Target sequence: MKRDRRNFYPSLRVISKILRILLENPTITRTDLCQKAGLNYSRFLNHLDWLGQKGIIELKLDSCRVVVTLTKNGREFTMMLNQNNIR
Starting binder sequence: QVQLQESGGGLVQAGGSLRLSCAASRSLSNVFMMNWYRQPPGMQRELVATITSDGNTNYADSVKGRFTISRDRARNTVYLQMNSLKPEDTGVYYCNAEAINLSEYRIYSYWGQGTQVTVSS

In silico complex, binder last:
Amino acid sequence: MKRDRRNFYPSLRVISKILRILLENPTITRTDLCQKAGLNYSRFLNHLDWLGQKGIIELKLDSCRVVVTLTKNGREFTMMLNQNNIR
Amino acid sequence: QVQLQESGGGLVQAGGSLRLSCAASRSLSNVFMMNWYRQPPGMQRELVATITSDGNTNYADSVKGRFTISRDRARNTVYLQMNSLKPEDTGVYYCNAEAINLSEYRIYSYWGQGTQVTVSS
């Protein structure tokens, strides 16, 4: 039996947008990321949580703030999406 | 849809080894990431190991050097070799696959039912 948090199936459009912003903005807060992505906050948080649970992103302390960053696996995943023209 | 079935769990003495298998019901060609998670008693599920479609691997700090994830593409199977097992490794181990579905433009998660690993002191 499939055990996930709510049958959440991330949108490739939302995922690719978030990941593209992270490539261009290696040190960005959650609020700024959500703003740049132009997403509803709830939808943004669901996708971000999924990305974290899969080890694609992580939260890091940068100076005196918490930022969202791509992991090694996250950069590889982002490159794969770009190579297949998934936007 | 992909069905995943874990096997290889059981009871083992501390310091022992187990090899978990995760067999997929069909080809994993659209799967970009295979993961092993574990859920220790009374705790939240945690990521243990990852293998990407390119063969790159990553591990939780608590298992580095002891666990190895690998993939047999011909058999549609992912393995977790667990060496030097500790009581802290006790839990239910879940196989997970993340697949791209281009017709729906979504990522689909597939999970196995889990296999119990118990490490006795």
């Amino acid at each position: 039996m499939k055990r996930d948090r709510r049958n959440f199936y991330p949108s490739l459009r939302v995922i690719s947008k978030i990941l593209r912003i992270l490539l261009e903005n290696p040190t960005i807060t959650r609020t700024d990321l959500c703003q740049k992505a132009g997403l509803n906050y709830s939808r943004f948080l669901n996708h971000l949580d999924w990305l974290g649970q899969k080890g694609i992103i992580e939260l890091k302390l940068d100076s005196c703030r918490v930022v969202v960053t791509l992991t090694k696996n996250g950069r590889e995943f982002t490159m794969m999406l770009n190579q297949n023209n998934i936007r | 849809q992909v069905q995943l079935q874990e096997s290889g769990g059981g009871l083992v003495q501390a310091g022992g080894s187990l090899r978990l298998s995760c067999a997929a019901s069909r080809s994993l060609s659209n799967v970009f990431m295979m993961n092993w998670y574990r859920q220790p008693p009374g705790m939240q599920r945690e990521l243990v190991a990852t293998i990407t479609s390119d063969g790159n691997t990553n591990y939780a700090d608590s298992v580095k050097g002891r666990f190895t994830i690998s993939r047999d593409r011909a058999r549609n199977t992912v393995y977790l070799q667990m060496n030097s097992l500790k009581p802290e490794d006790t839990g239910v181990y879940y196989c997970n696959a993340e697949a791209i579905n281009l017709s729906e433009y979504r990522i689909y998660s597939y999970w196995g039912q889990g296999t119990q690993v118990t490490v006795s002191s």

The target is a winged helix-turn-helix transcriptional regulator from Nitrososphaera, or possibly one domain of it; proteins of this family typically bind DNA to control genes. The binder is a nanobody, a single antibody domain that meets its target mainly through three loops, CDR1, CDR2 and CDR3. Both chains are numbered sequentially from their first residue. A structure prediction model supplies every structure and binding outcome described here; nothing has been measured.

The site combines several surfaces. Near the start of the target, the loop residues Y9, P10 and S11 lead into a helix carrying L12, R13 and I15. Beside them lie W50, Q53 and K54, then a long helix presenting N73, E76, F77, M80 and L81, and finally the tail residues N85, I86 and R87. The site is therefore greasy in places (L12, F77, M80, I86), with charged spots at K54 and E76.

In the starting model, F32 of CDR1 rests against the target's F77 and M80. N56 of CDR2 hydrogen-bonds to E76. CDR3 does the most: E98 forms a salt bridge with K54, I100 sits among L12, M80 and I86, and Y105, R106 and I107 run along the segment from Y9 to R13. Each step below is compared with the parent sequence, meaning the best design so far.

**Step 1: I107V + Y108F**

It is binding to the target that is assessed for the I107V + Y108F variant, and the variant is predicted to bind more strongly than the parent sequence. Both residues sit late in CDR3. V107 keeps the backbone-to-backbone hydrogen bond with P10 and still touches P10 and W50, though it gives up L12. F108 stays against Y9, as Y108 did. The old tyrosine hydroxyl had no hydrogen bond to the target, so losing it may cost nothing, but the two changes are not separated. Both are carried forward.

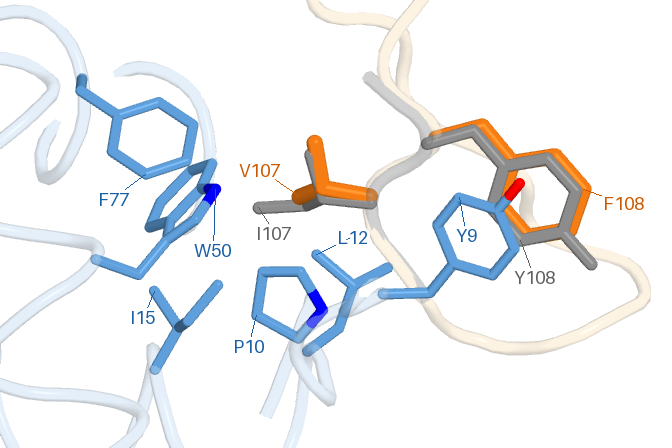
I107V and Y108F in CDR3, with the old side chains in gray, the new ones in orange and target residues including Y9, P10, L12 and W50 in blue. Only one of the repeated predictions is pictured each time, with dashes for its possible hydrogen bonds; the text follows the consensus of the predictions, so the two can differ.

**Step 2: F32L + I100L + Y105G**

The F32L + I100L + Y105G variant is predicted to engage the target much less strongly than the parent sequence does. L32 still reaches F77 and M80 and adds L81, while L100 keeps L12 and I86 but trades M80 for N84. The clearest loss is at Y105 in CDR3. Its side chain lies against L12, R13, I86 and R87 and hydrogen-bonds to the backbone of R87; glycine keeps only the backbone bond with L12. Losing that large side chain probably contributes to the drop. The parent sequence stays as it was.

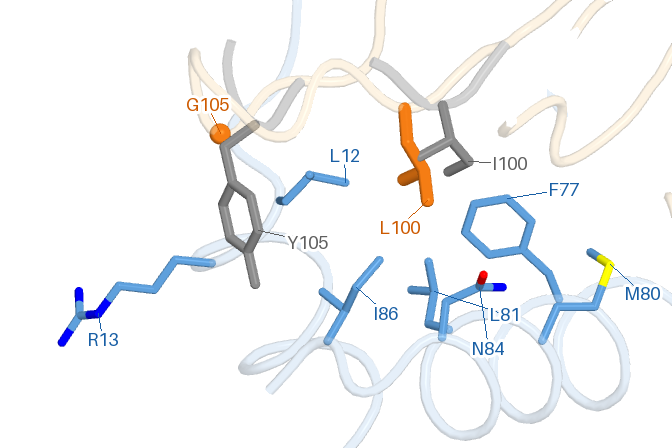
Y105G and I100L beside target residues including L12, R13, M80, I86 and N84.

**Step 3: R106I + V107Y + F108I**

Honestly, the R106I + V107Y + F108I mutant looks like a large step backward in the predictions. All three positions lie on the CDR3 stretch facing Y9 and P10. In the parent sequence, the R106 side chain hydrogen-bonds to the backbone of Y9, V107 pairs with P10, and F108 rests against Y9. In the variant the model no longer places these residues with confidence, so no new contacts can be read. One likely factor is that isoleucine at 106 cannot form the arginine's side-chain hydrogen bond. The mutations are dropped.

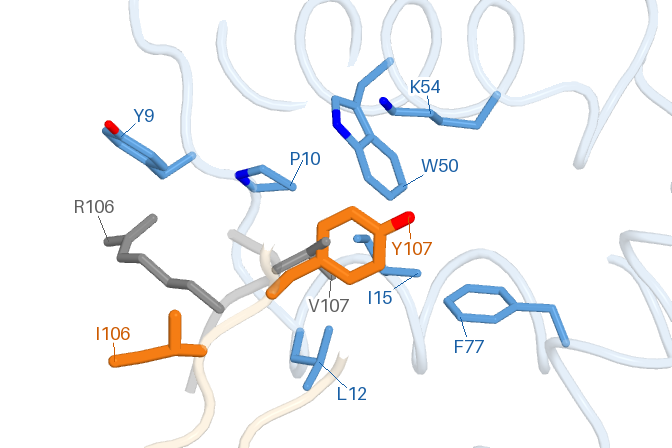
V107Y and R106I near target residues including Y9, P10, L12 and W50.

**Step 4: F32M + I100V + F108L**

Predicted binding of the target by this binder after F32M + I100V + F108L deteriorates sharply. M32 keeps F77 and M80, and L108 keeps Y9. In CDR3, however, V100 retains only I86, where I100 also touched L12 and M80, and Y105 loses its contact with R87. New CDR2 contacts, T52 with M80 and N58 with N73, do not make up for this. Valine's smaller size may leave the greasy patch less well filled, though the other two changes could matter as well. The parent sequence is kept.

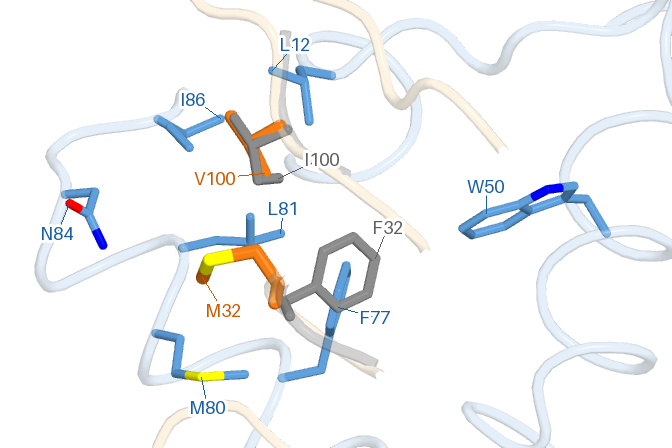
F32M and I100V near target residues including L12, F77, M80 and I86.

**Step 5: I100F + Y105R + F108L**

Carrying I100F + Y105R + F108L, the binder is, in relation to the parent sequence, heavily impaired in predicted binding. The model loses confidence in where all three CDR3 residues go. What is at stake is clear from the parent: I100 against L12, M80 and I86, Y105 against L12, R13, I86 and R87, and F108 against Y9. Arginine at 105 brings a positive charge toward R13 and R87, which are themselves positive, and repulsion is a plausible part of the problem. None of the changes is kept.

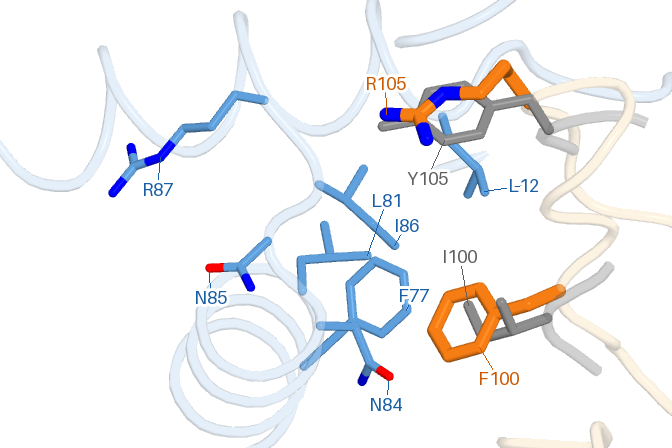
Y105R and I100F near target residues including L12, R87, I86 and F77.

**Step 6: F32W + Y105I + F108L**

On the matter of F32W + Y105I + F108L, predicted binding suffers badly. Again the binder's placement is uncertain, so the fate of F32's contacts with F77 and M80, or of F108's with Y9, cannot be followed. Isoleucine at 105 is greasy enough for L12 and I86 but has no hydroxyl to replace tyrosine's hydrogen bond to the backbone of R87, which may be one cause. Tryptophan at 32 is also bulkier than phenylalanine, and nothing here separates the two. The parent sequence carries on.

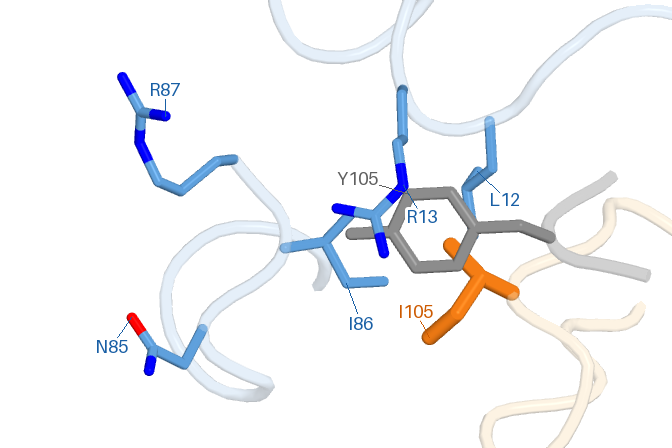
Y105I near target residues L12, R13, N85, I86 and R87.

**Step 7: T52E + N101T + V107R**

It is binding to the target that is assessed for the T52E + N101T + V107R variant, and the variant is predicted to bind far less strongly than the parent sequence. T52 in CDR2 only grazes N73 and E76, and N101 in CDR3 only grazes L12, whereas V107 is firmly engaged with P10 and W50. The model gives no dependable placement for the replacements. Glutamate at 52 would put a negative charge near the target's E76, and arginine at 107 puts a long charged chain where a small greasy one sat; either could hurt. The variant is set aside.

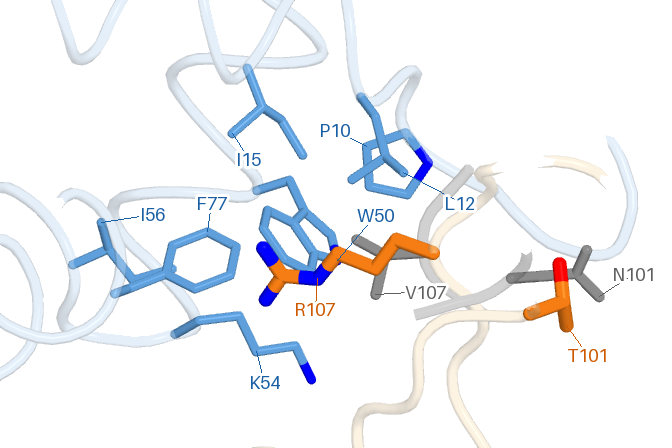
V107R and N101T laid onto the earlier design's pose, near target residues including P10, L12 and W50.

**Step 8: N56F + Y105S**

The N56F + Y105S variant is predicted to engage the target much less strongly than the parent sequence does. In CDR2, N56 hydrogen-bonds to E76, something phenylalanine's side chain cannot do. In CDR3, serine is far smaller than the tyrosine that covers L12, R13, I86 and R87. Each replacement gives up something the parent uses, but the model's placement is too unsure to show which loss matters more. The parent sequence remains.

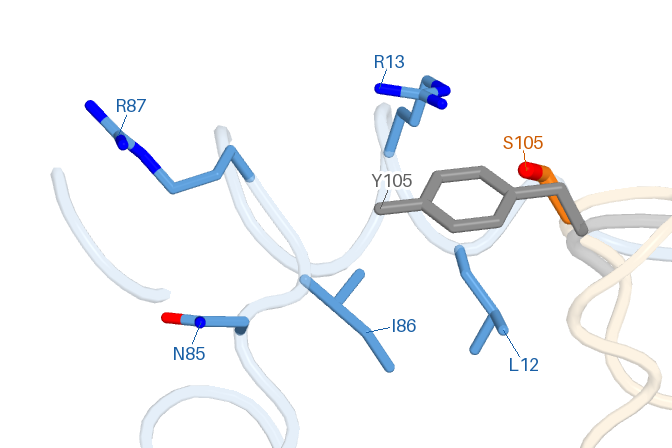
Y105S near target residues L12, R13, N85, I86 and R87.

**Step 9: E98G + R106S + F108W**

Honestly, the E98G + R106S + F108W mutant looks like a large step backward, as modelled. E98, early in CDR3, forms the salt bridge with K54, and R106 hydrogen-bonds to the backbone of Y9 while touching P10. Glycine has no charge to offer K54, and that loss is a reasonable suspect, although serine's short side chain at 106 and the bulkier ring at 108 change at the same time. The interface is not confidently placed. Nothing is carried forward.

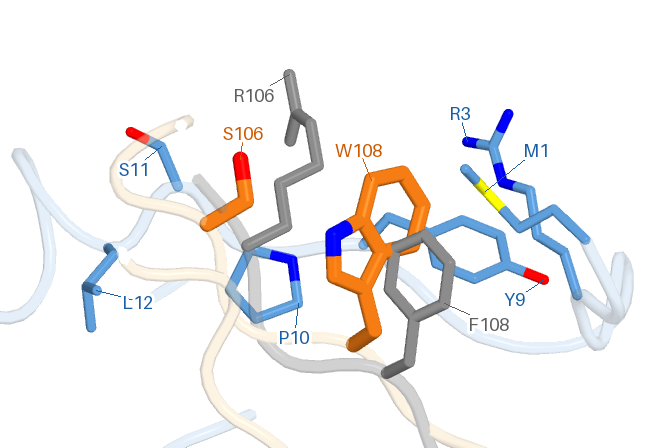
R106S and F108W near target residues including Y9, P10 and S11.

**Step 10: N56S + R106Y + V107I**

Predicted binding of the target by this binder after N56S + R106Y + V107I deteriorates sharply. This time the contacts can be read. I107 keeps the P10 pairing and regains L12. Y106 still lies against Y9 and P10 and adds S11, but the hydrogen bond to the backbone of Y9 is gone. S56 merely grazes E76, without N56's hydrogen bond. Two lost polar contacts may outweigh the added greasy ones, though this seems a modest cause for so large a fall. The parent sequence stands.

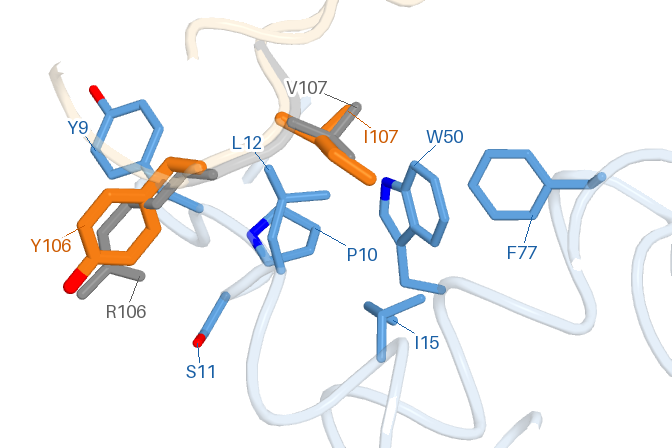
V107I and R106Y near target residues including Y9, P10, S11, L12 and W50.

**Step 11: T52I + Y105R**

Carrying T52I + Y105R, the binder is, in relation to the parent sequence, heavily impaired in predicted binding. I52 now rests against N73, M33 gains I56 and V107 gains L12. Against that, R105 keeps only its backbone bond with L12, losing the side-chain contacts with L12, R13, I86 and R87. As in Step 5, placing arginine near R13 and R87 sets like charges together, which probably works against the design. Neither change is kept.

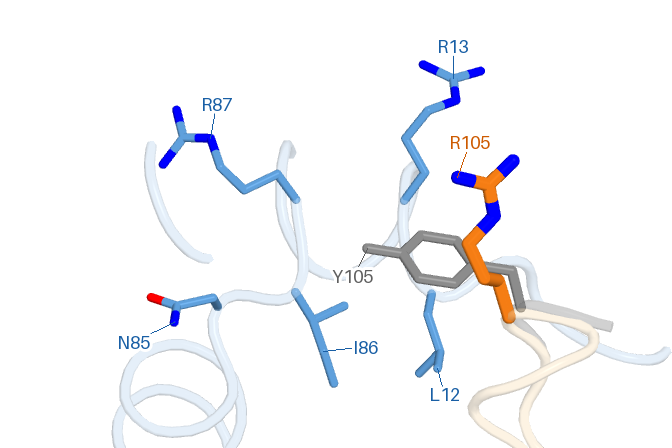
Y105R near target residues L12, R13, N85, I86 and R87.

**Step 12: E98K + L102I + R106P**

On the matter of E98K + L102I + R106P, predicted binding suffers badly. L102 in CDR3 touches I86, and isoleucine there is a mild change. E98K is a drastic one: it replaces the partner of K54 with a second positive charge, turning likely attraction into likely repulsion. Proline at 106 also removes the arginine's hydrogen bond to the backbone of Y9. The model cannot settle the variant's pose, so the blame stays shared. The parent sequence is unchanged.

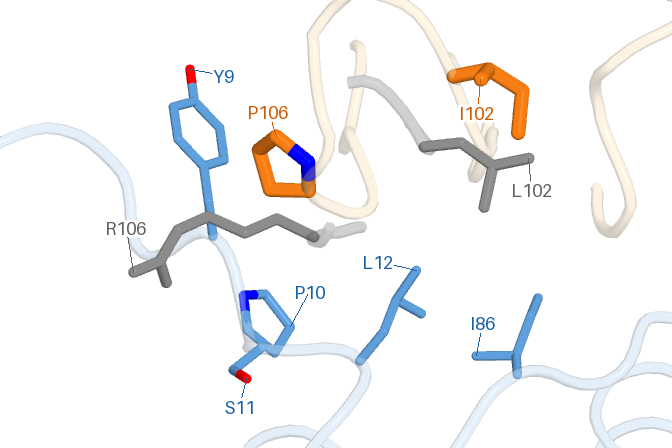
R106P and L102I laid onto the earlier design's pose, near target residues Y9, P10, S11, L12 and I86.

**Step 13: F32D + D54A**

It is binding to the target that is assessed for the F32D + D54A variant, and the variant is predicted to bind far less strongly than the parent sequence. D54 in CDR2 has no steady contact with the target to lose. F32 in CDR1 does, against F77 and M80, and aspartate puts a charge on that greasy surface. This is the likelier source of the trouble, though the pair is not tested apart and the pose is uncertain. Both mutations are discarded.

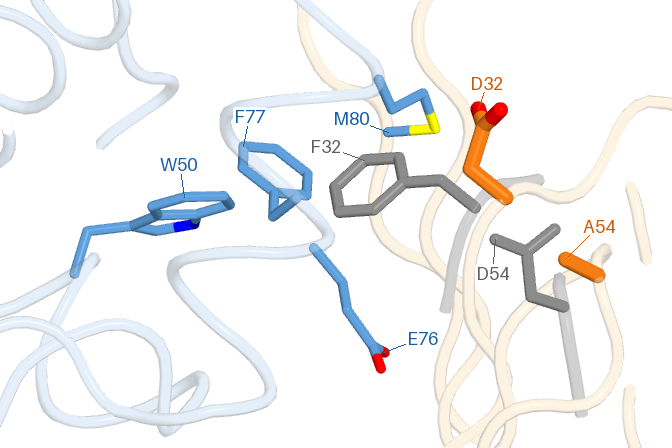
F32D and D54A near target residues W50, E76, F77 and M80.

**Step 14: N56P + Y105L**

The N56P + Y105L variant is predicted to engage the target much less strongly than the parent sequence does. Proline at 56 cannot supply the asparagine's side-chain hydrogen bond to E76. Leucine at 105 is greasy, yet it lacks the hydroxyl that tyrosine uses to bond to the backbone of R87. Either loss of polar contact may contribute; with no confident placement, the model does not show how they divide. The parent sequence continues.

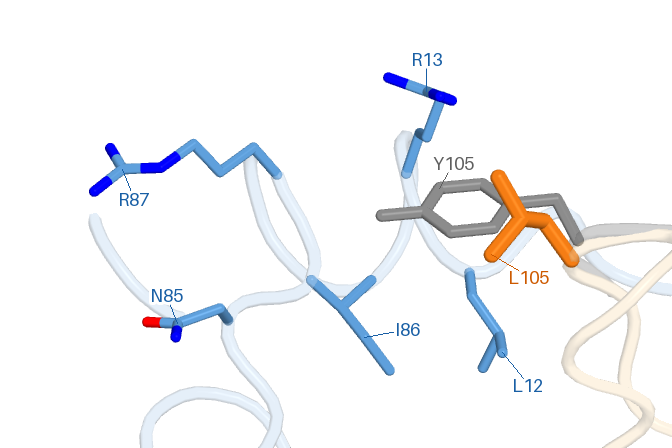
Y105L near target residues L12, R13, N85, I86 and R87.

**Step 15: N58K + F108E**

Honestly, the N58K + F108E mutant looks like a large step backward in the computed result. K58 in CDR2 just grazes N73, as N58 did. At the end of CDR3, E108 only skims Y9, and its neighbor R106 loses both the hydrogen bond to the backbone of Y9 and its contact with P10. A charged side chain is probably a poor substitute for an aromatic ring against Y9. The change is not adopted.

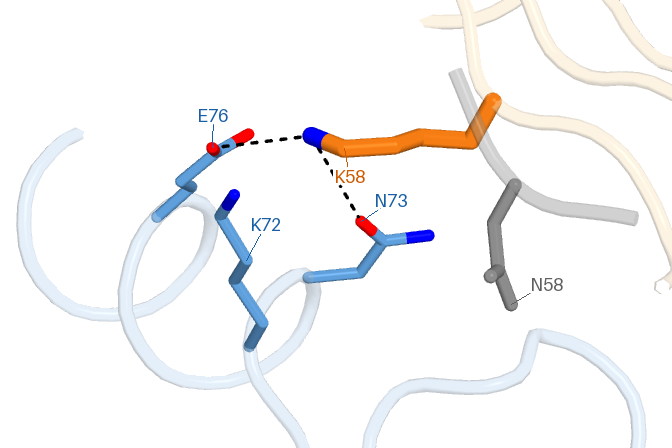
N58K near target residues K72, N73 and E76.

**Step 16: T50N + N56H**

Predicted binding of the target by this binder after T50N + N56H deteriorates, plainly but less severely than in a collapse of the whole interface. The contacts do not explain it. N50 in CDR2 gains hydrogen bonds to N73 and to the backbone of K54, H56 keeps the hydrogen bond to E76, and N58 now touches N73. More listed contacts need not mean a better predicted binder. The parent sequence is retained.

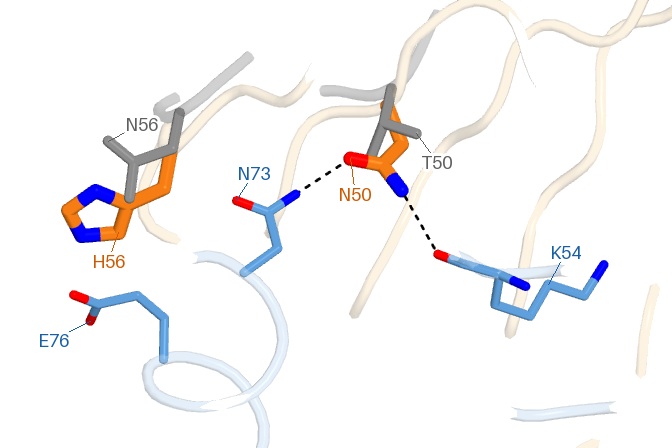
N56H and T50N near target residues K54, N73 and E76.

**Step 17: D54N + N58S + E98D**

Carrying D54N + N58S + E98D, the binder is, in relation to the parent sequence, improved in predicted binding. In CDR2, N54 now hydrogen-bonds to E76, where D54 had no steady contact, and S58 hydrogen-bonds to N73, which N58 only grazed. In CDR3, D98 preserves the salt bridge with K54. Removing a negative charge near the acidic E76 is a plausible benefit, but the three changes arrive together and cannot be ranked. All three join the parent sequence.

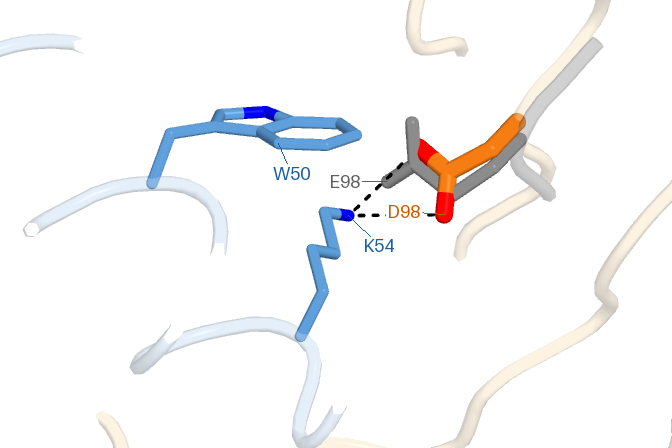
E98D near target residues W50 and K54.

**Step 18: T52L + S53G + F108H**

On the matter of T52L + S53G + F108H, predicted binding is essentially unaffected. L52 in CDR2 touches E76 and F77 but loses threonine's hydrogen bond to E76, and N54 loses its own bond there too. G53 merely grazes M80, and H108 still rests against Y9. Elsewhere M33 gains F77 and V107 gains L12, while I100 loses M80. Greasy gains may roughly offset polar losses. With no clear advantage, the mutations are not carried forward.

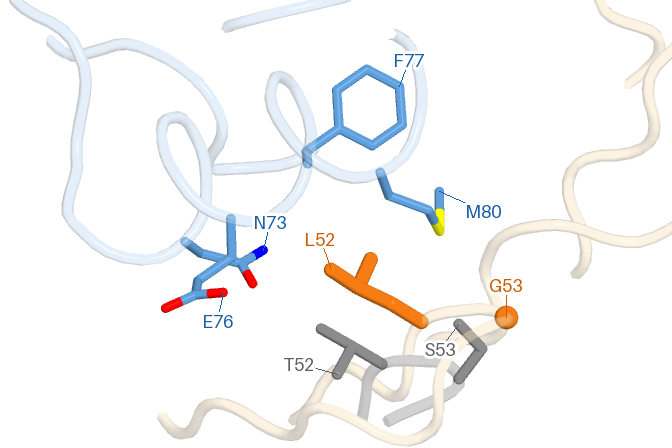
T52L and S53G near target residues N73, E76, F77 and M80.

**The final design and what the target wants**

The best design overall is the one from Step 17, carrying I107V, Y108F, D54N, N58S and E98D. It is predicted to bind far more strongly than the starting binder.

Final binder sequence: QVQLQESGGGLVQAGGSLRLSCAASRSLSNVFMMNWYRQPPGMQRELVATITSNGNTSYADSVKGRFTISRDRARNTVYLQMNSLKPEDTGVYYCNADAINLSEYRVFSYWGQGTQVTVSS

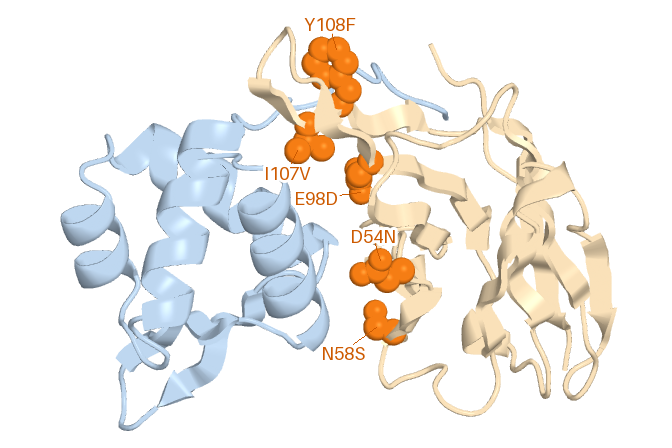
The whole final complex, with the target in pale blue, the binder in pale orange and the side chains that differ from the start as orange spheres.

The predictions favor a CDR3 that holds the target's Y9 to R13 segment and its tail together. Position 105 favors tyrosine, which offers both a ring and a hydroxyl; glycine, serine, leucine, isoleucine and arginine all appear only in variants that fall far behind. Position 106 favors arginine, for its bond to the backbone of Y9, even though it lies near the target's like-charged R43. Position 107 suits a compact greasy residue, with valine in the best design, and 108 an aromatic one, where phenylalanine serves well and histidine appears without a net penalty. Position 98 wants an acid to meet K54, and either length keeps the salt bridge.

Around the greasy patch, the predictions favor phenylalanine at 32 and isoleucine at 100; even similar replacements appear only in much weaker variants. In CDR2, small polar side chains suit E76 and N73: asparagine at 54 and 56, serine at 58.

What to avoid is a positive charge facing K54 or the R13 and R87 pair, a negative charge near E76, and a charge against F77 and M80. Nearly all of these lessons come from mutations made together, so they are best treated as leads to test one at a time.